# A helical minibinder against SufE

A tryptophan stands out among the arginines that line this site on the target, the Fe-S metabolism protein SufE from Aliidiomarina. All structures and binding effects described here were predicted by computation, and none was measured.

Target sequence: MTWPTADEIQTSLQQANGWEARYRLLLQWARHLTAEDLAERSNDNYVDGCEAAVWLDYTVKSDATLYFQADSESRLIRGLLVVLFAPLQNQTPATIANFDFNAWLTTCQLTHQLTPSRTNGLYQITLRAQALSRSLQP

Starting binder: PSPAEQEELDDEEEELFKGMLEGLSERMKLLKEKMRESKEAGDTAAFEKYRALYKKHFAEYKDYERKARAHKRKRAARQAAQ

Predicted starting complex, target first:
């Protein structure tokens, strides 16, 4: 199963009624990630500052766009990673470096579900993805 | 579902309830702080608004606690039968 598109995620989350329905979508998306979507759980991939362990990796494609791999020990966080990276998959480093994650999370109606700990963890992940993308710009 | 698939679904359900309970707990903590601040400021209308929201989240919290306990019992019973 391929990584869900940003449009599929946005539509599903906006149609979900309540916190439980949204959490169930996150768990469903996490369950359907394939081995090629998952980051290796190495020290090099480890993202510090998250409540649960998170790993992030990437592949630079022949057209110079990025494909992210992600993983977490938490199924719920893994689902949040699916949401977070959906609009970034197959995008250029410049697009990713300039992406407005706060606007995206607001569009997905997830800001009210996030504890301070989860918000900080997602922020650290966005910082790492954007720093990585800036380093890959010519 | 296979026994392995059922264990995965059971793990997911437990994570769902844990996530809901953690989120409600954080909101109730923030509301208690806002109630204290409103009371100290003499803002009775704000105090009553935050208190009503706190009570609503507390009821939701207790509901998810019951669901989590029921799930744990159902899971334990299923495992014992296998």
């Amino acid at each position: 199963m391929t990584w869900p598109t940003a449009d599929e995620i946005q539509t599903s989350l906006q149609q979900a009624n309540g916190w439980e329905a949204r959490y169930r979508l996150l768990l469903q998306w996490a369950r359907h990630l394939t081995a090629e979507d998952l980051a290796e759980r190495s020290n090099d991939n480890y993202v510090d500052g998250c409540e649960a362990a998170v790993w992030l990796d990437y592949t630079v494609k022949s057209d110079a766009t990025l494909y992210f791999q992600a993983d977490s020990e938490s199924r719920l966080i893994r689902g949040l990673l699916v949401v977070l990276f959906a609009p970034l998959q197959n995008q250029t480093p410049a697009t990713i470096a300039n992406f407005d994650f706060n606007a995206w999370l607001t569009t997905c109606q997830l800001t009210h579900q996030l504890t301070p700990s989860r918000t900080n963890g997602l922020y650290q992940i966005t910082l790492r993805a954007q720093a990585l993308s800036r380093s890959l710009q010519p | 579902p296979s026994p392995a698939e059922q264990e995965e679904l059971d793990d997911e359900e437990e994570e769902l309830f844990k996530g809901m309970l953690e989120g409600l707990s954080e909101r109730m903590k923030l509301l208690k702080e806002k109630m204290r601040e409103s009371k100290e400021a003499g803002d009775t209308a704000a105090f009553e608004k935050y208190r009503a929201l706190y009570k609503k989240h507390f009821a939701e919290y207790k509901d998810y606690e019951r669901k989590a306990r029921a799930h744990k019992r159902k899971r334990a019973a299923r495992q014992a039968a296998q």

The binder began with its first helix against the site. Its E8, D11 and E15 formed salt bridges with target R75, while its E12, E13 and E22 paired with target R31, R24 and R118, respectively. Binder L16 and M20 covered the surface around target Y23, binder R27 rested on the tryptophan, target W19, and Y64 reached from the binder's second helix to target E20.

## Variant 1: E15D + R27W

Entry for E15D + R27W. Predicted outcome: gain of affinity. Binder R27 had touched only target W19, whereas W27 also lay against T115 and P116, suggesting that a broad aromatic ring filled this spot better. The shorter binder D15 kept the salt bridge to target R75 but gave up hydrogen bonds to the R75 and L76 backbone. Neither change was tested alone, and both were carried forward.

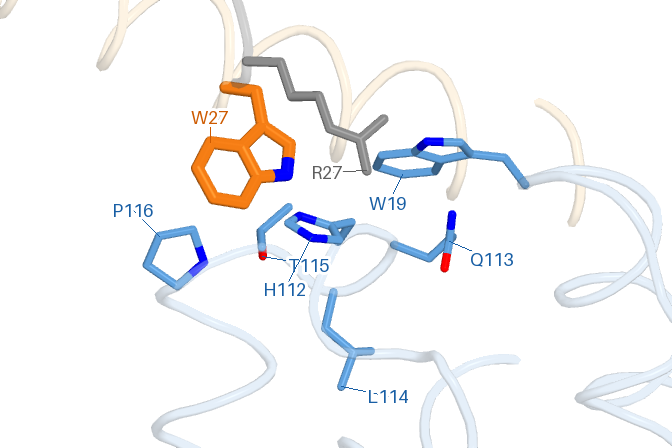
R27W, with the old side chain gray, the new one orange, and target W19 and H112 through P116 blue. Throughout, dashed lines are the polar contacts of just the one model drawn; some don't hold up in repeat predictions, and the text doesn't count them.

## Variant 2: D15A + L16Q + W27I + K67S

Modeling suggested that, upon D15A + L16Q + W27I + K67S, the binder lost much of its affinity relative to the best design so far. No reliable placement emerged. The changes removed the charge facing target R75, put a polar group where leucine had met target Y23, R24 and L27, and took the ring away from target W19. Any of these could have mattered, whereas binder K67 had only grazed target E20.

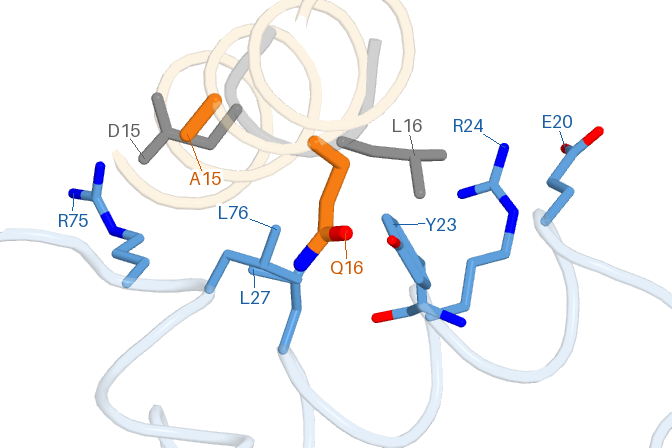
L16Q and D15A, overlaid on the earlier pose, near target Y23, R24, L27 and R75.

## Variant 3: E12D + E22Y

In mutant E12D + E22Y, predicted target binding was greatly diminished. Binder D12 still paired with target R31 and added R75, but binder E8 lost its own bridge to R75. Binder Y22 lay against target E51, and the salt bridge to target R118 disappeared. Binder E26 also lost a hydrogen bond to target T115. These polar losses plausibly outweighed the new contacts.

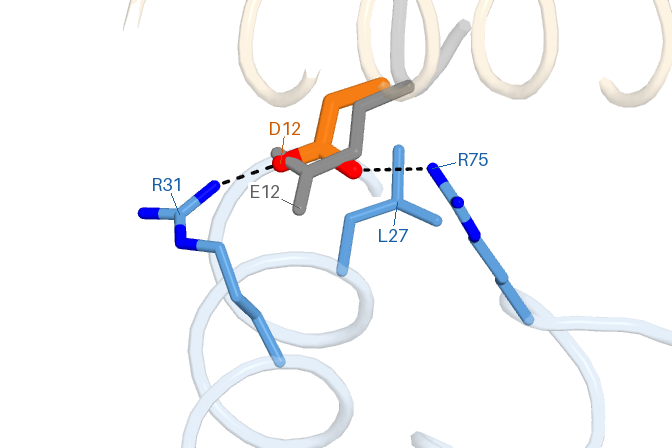
E12D beside target L27, R31 and R75.

## Variant 4: E8D + L9E + E13I + D63M

Entry for E8D + L9E + E13I + D63M. Predicted outcome: gain of affinity. Binder D8 kept the bridge to target R75, while binder E9, I13 and M63 made no lasting contact, so position 13 no longer paired with target R24. Elsewhere, binder W27 gained a hydrogen bond to the target L114 backbone and binder E12 settled against target L27 and R75, though binder D11 and Y64 lost polar contacts. The contacts offered no clear explanation. All four changes were carried forward.

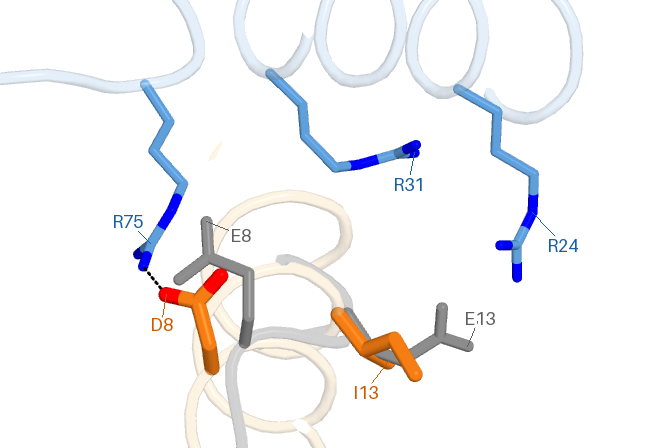
E8D and E13I with target R24, R31 and R75.

## Variant 5: D8A + E22D + G23R + L24D

Modeling suggested that, upon D8A + E22D + G23R + L24D, affinity fell far below that of the new best design so far. Binder A8 could not pair with target R75, and the shortened D22 hardly reached target R118. Binder R23 spread across target W19 and T115, but binder positions 24 and 27 both came away from W19. An acid was probably a poor substitute for leucine beside that ring.

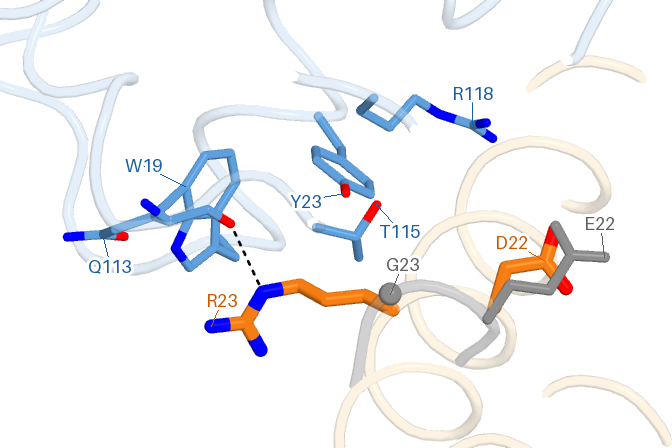
G23R and E22D among target W19, Y23, Q113, T115 and R118.

## Variant 6: D11E + E26N

In mutant D11E + E26N, computed binding was sharply diminished. Binder E11 gained a salt bridge to target R75. However, binder E26 had hydrogen-bonded to target T115 and S117, including the S117 backbone, and N26 merely leaned on T115. Neighboring binder W27 also lost its packing against target L114, T115 and P116. The shorter, neutral amide apparently could not secure this end of the interface.

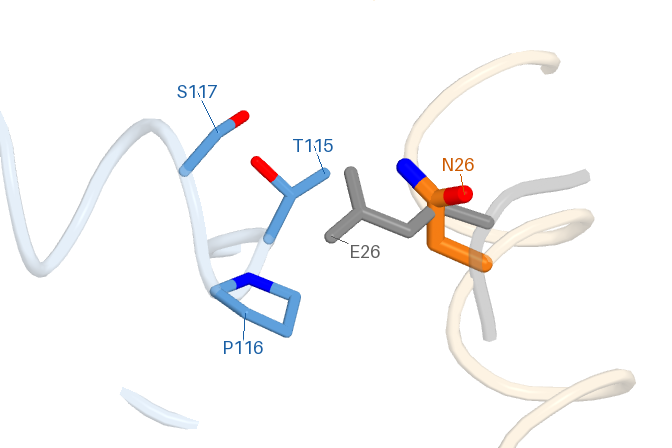
E26N beside target T115, P116 and S117.

## Variant 7: E12L + L30V

Entry for E12L + L30V. Predicted outcome: loss of affinity. Binder L12 nestled against target R24 and L27 but had no charge for R31. Binder E9 picked up bridges to both of those arginines, while binder D8 let go of target R75. The smaller binder V30 only brushed target P116, so either the rearranged charges or the looser packing could have been responsible.

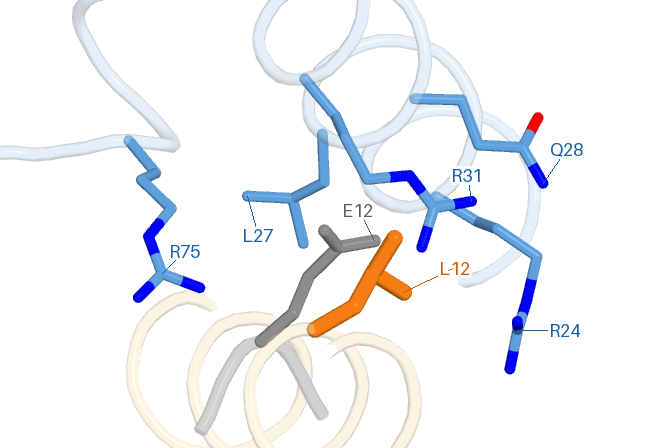
E12L with target R24, L27, Q28, R31 and R75.

## Variant 8: E12L + F17Y

Modeling suggested that, upon E12L + F17Y, the binder lost affinity for the target. Binder L12 again traded a salt bridge for packing, and binder E9 and D8 responded as before. Binder Y17 just skimmed target E20, where phenylalanine had made no steady contact. A repeated loss with a different companion change pointed toward E12L, without isolating it.

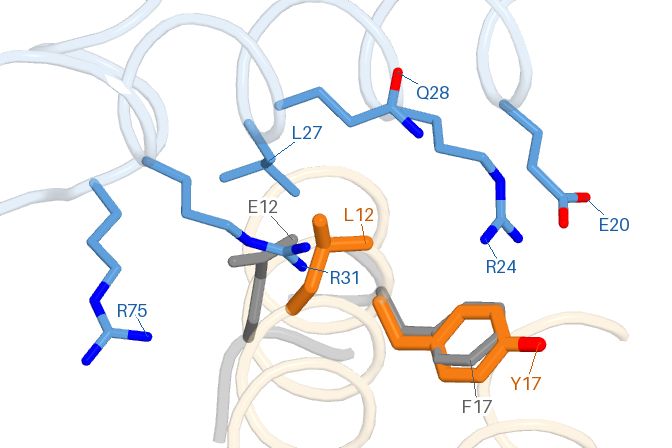
E12L and F17Y near target E20, R24, L27, Q28 and R31.

## Variant 9: A59S + R69K

In mutant A59S + R69K, predicted target binding was essentially preserved. Both positions sat on the binder's second helix and had no lasting contact with the target before or after, which probably explained their tolerance of mild changes. The best design so far stayed as it was.

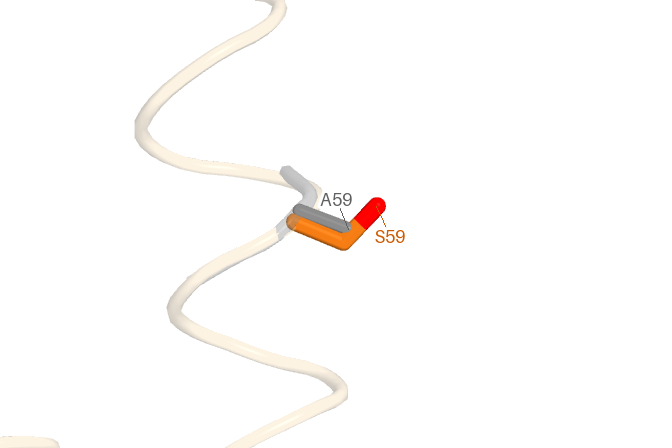
A59S, with no target residue near enough to be drawn.

## Variant 10: D8Y + E12L + G23N + W27M

Entry for D8Y + E12L + G23N + W27M. Predicted outcome: large loss of affinity. Binder Y8 and L12 offered only packing in place of the bridges to target R75 and R31. Binder M27 touched just target T115, where tryptophan had also reached W19, L114 and P116. Binder N23 made new hydrogen bonds to target Y23, R118 and the Q113 backbone, but these evidently did not compensate.

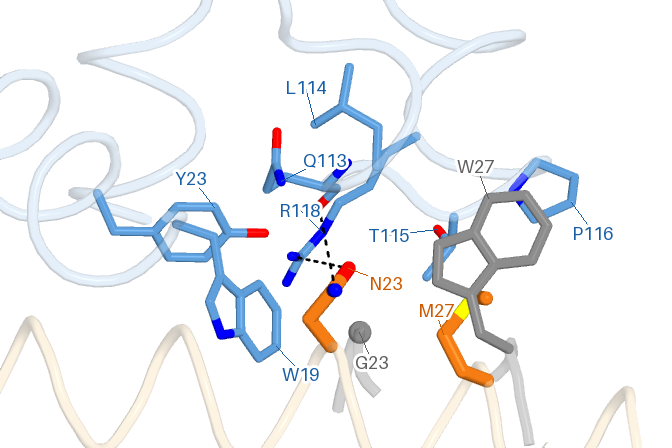
W27M and G23N with target W19, Y23, Q113 through P116, and R118.

## Variant 11: G19A + E26R

Modeling suggested that, upon G19A + E26R, affinity dropped steeply. The binder had no dependable pose, leaving only the old contacts to interpret. The backbone of binder G19 had hydrogen-bonded to target R118, a close approach that a methyl group might disturb. Binder R26 reversed the charge of the side chain that had engaged target T115 and S117.

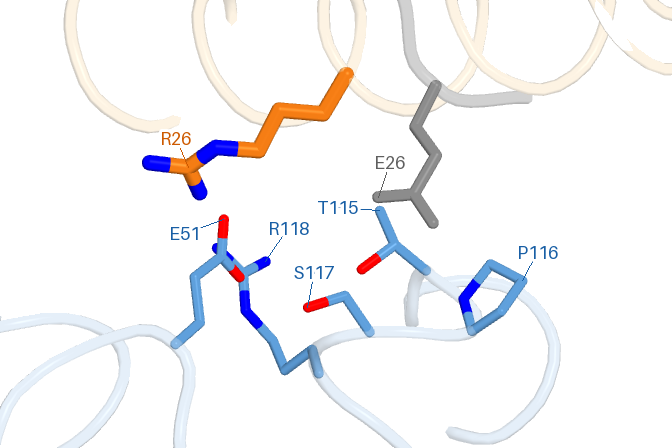
E26R near target E51 and T115 through R118.

## Variant 12: E12V + L16D + M20I + E26L

In mutant E12V + L16D + M20I + E26L, modeled binding was diminished. The binder adopted a different pose, in which its D16 paired with target R24 and R31 and its V12 scarcely met them. Binder I20 lay on target Y23 and L27, having left W19, and binder L26 lacked the hydrogen bonds to target T115 and S117. Because the pose shifted, the result said little about individual positions in the original arrangement.

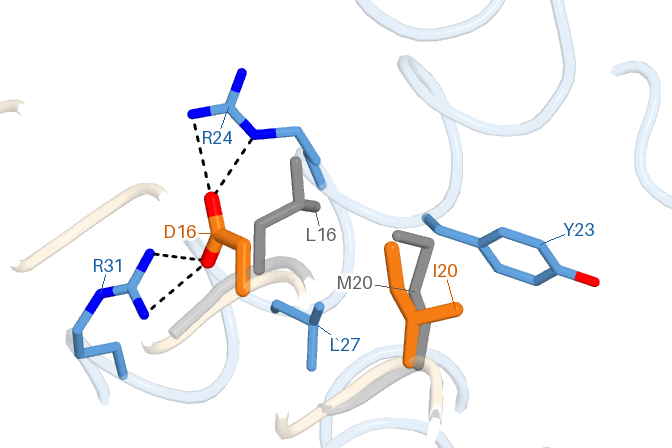
L16D and M20I near target Y23, R24, L27 and R31, with the old binder overlaid on the new pose.

## Variant 13: G19V + L30V

Entry for G19V + L30V. Predicted outcome: large loss of affinity. Binder V19 pressed against target Y23 and L76, and the backbone hydrogen bond to target R118 was gone. Binder D8 and E12 also lost contacts with target R75. Since binder V30 still met target P116, the likelier cause was a branched side chain propping the helix away where glycine had let it sit close.

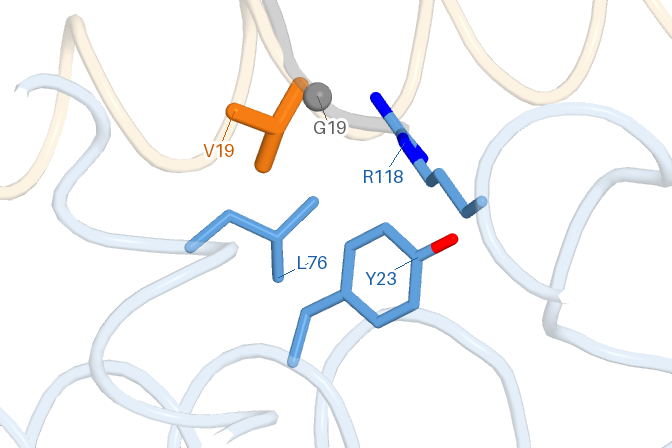
G19V with target Y23, L76 and R118.

## Variant 14: E40A + R69K

Modeling suggested that, upon E40A + R69K, the binder retained about the same affinity. Neither position 40 on its first helix nor position 69 on its second engaged the target steadily, with the old side chains or the new. The changes were not kept.

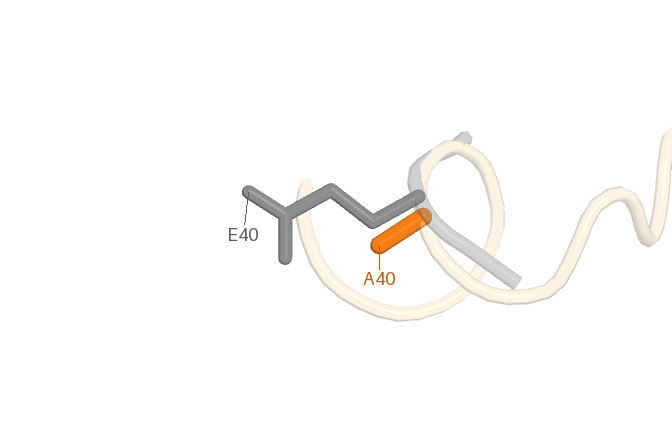
E40A, with no target residue within drawing range.

## Variant 15: D8E + L24K

In mutant D8E + L24K, expected target binding was diminished. Binder E8 kept the bridge to target R75, and binder K24 lay on target W19 as leucine had, but binder Y64 lost its contact with that ring. A charged lysine may have unsettled this nonpolar cluster, although a cost from the longer acid at position 8 could not be excluded.

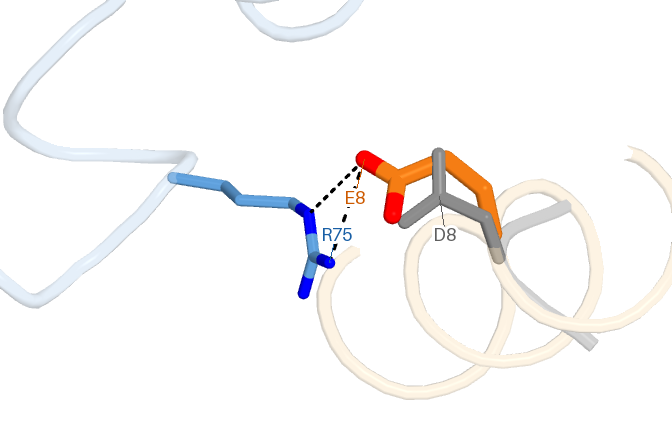
D8E beside target R75.

## Variant 16: E12H + G19V + E26L + W27L

Entry for E12H + G19V + E26L + W27L. Predicted outcome: large loss of affinity. The complex could not be modeled with confidence. The binder had given up the acid facing target R31, the glycine beside target R118, and the side chains that hydrogen-bonded to target L114, T115 and S117. Losing anchors all along the helix probably left too little to position it.

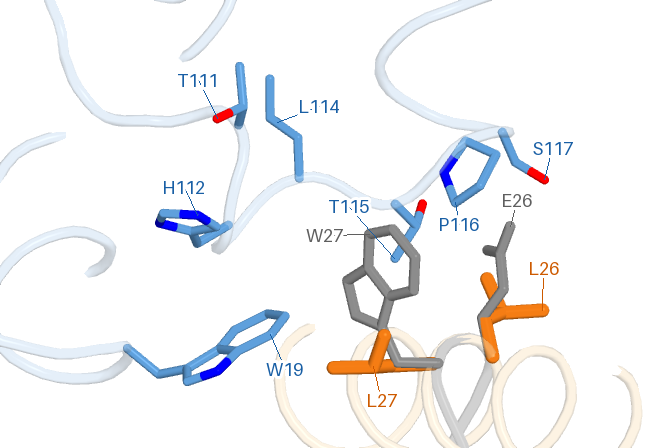
W27L and E26L, overlaid on the earlier pose, near target W19 and L114 through S117.

## Variant 17: E26R + Y64R

Modeling suggested that, upon E26R + Y64R, the binder lost a great deal of affinity. No trustworthy pose was found. Binder E26 had accepted hydrogen bonds from target T115 and S117, a role arginine is ill suited to, and binder Y64 had rested on target W19 and E20. Extra positive charge may also have been repelled by this arginine-rich site.

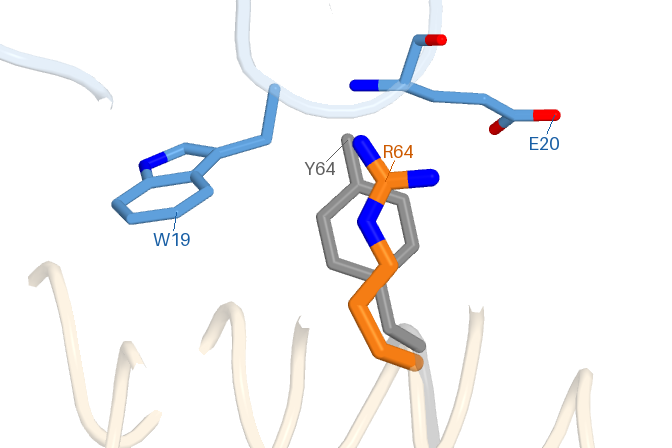
Y64R, overlaid on the earlier pose, beside target W19 and E20.

## The resulting design

The best design overall was variant 4, which carried E8D + L9E + E13I + E15D + R27W + D63M relative to the start. It was predicted to bind better than the starting binder, and its interface was modeled with confidence.

Final binder: PSPAEQEDEDDEIEDLFKGMLEGLSEWMKLLKEKMRESKEAGDTAAFEKYRALYKKHFAEYKMYERKARAHKRKRAARQAAQ

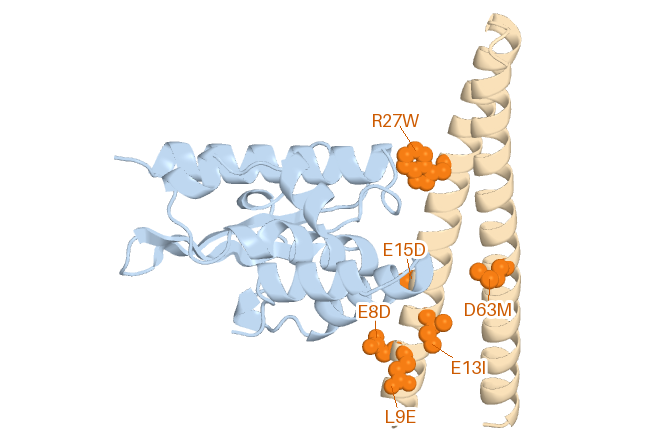
The final complex, with the target pale blue, the binder pale orange, and side chains that differ from the start as orange spheres.

## What SufE wants from a binder

The predictions favored a helix that offered acids to the target's arginines: binder D8 and D15 for R75, E12 for R31, and E22 for R118. Among these, they favored nonpolar binder L16 and M20 around target Y23, and glycine at binder position 19, whose backbone bonded to target R118.

Farther along, the favored binder had glutamate at 26 to hydrogen-bond with target T115 and S117, and tryptophan at 27 to span target W19 and the stretch from L114 to P116. Binder L24 and Y64 completed the cover of target W19, binder L30 met target P116, and binder K67 paired with target E20. Binder positions 40, 59 and 69 tolerated the changes tried.

Every variant combined changes, so preferences at single positions remained inferences. With that caution, the predictions argued against stripping the acids that faced arginines, enlarging G19, putting polar or charged side chains at binder positions 16 or 24, shrinking W27, or replacing E26, even when new contacts appeared in exchange.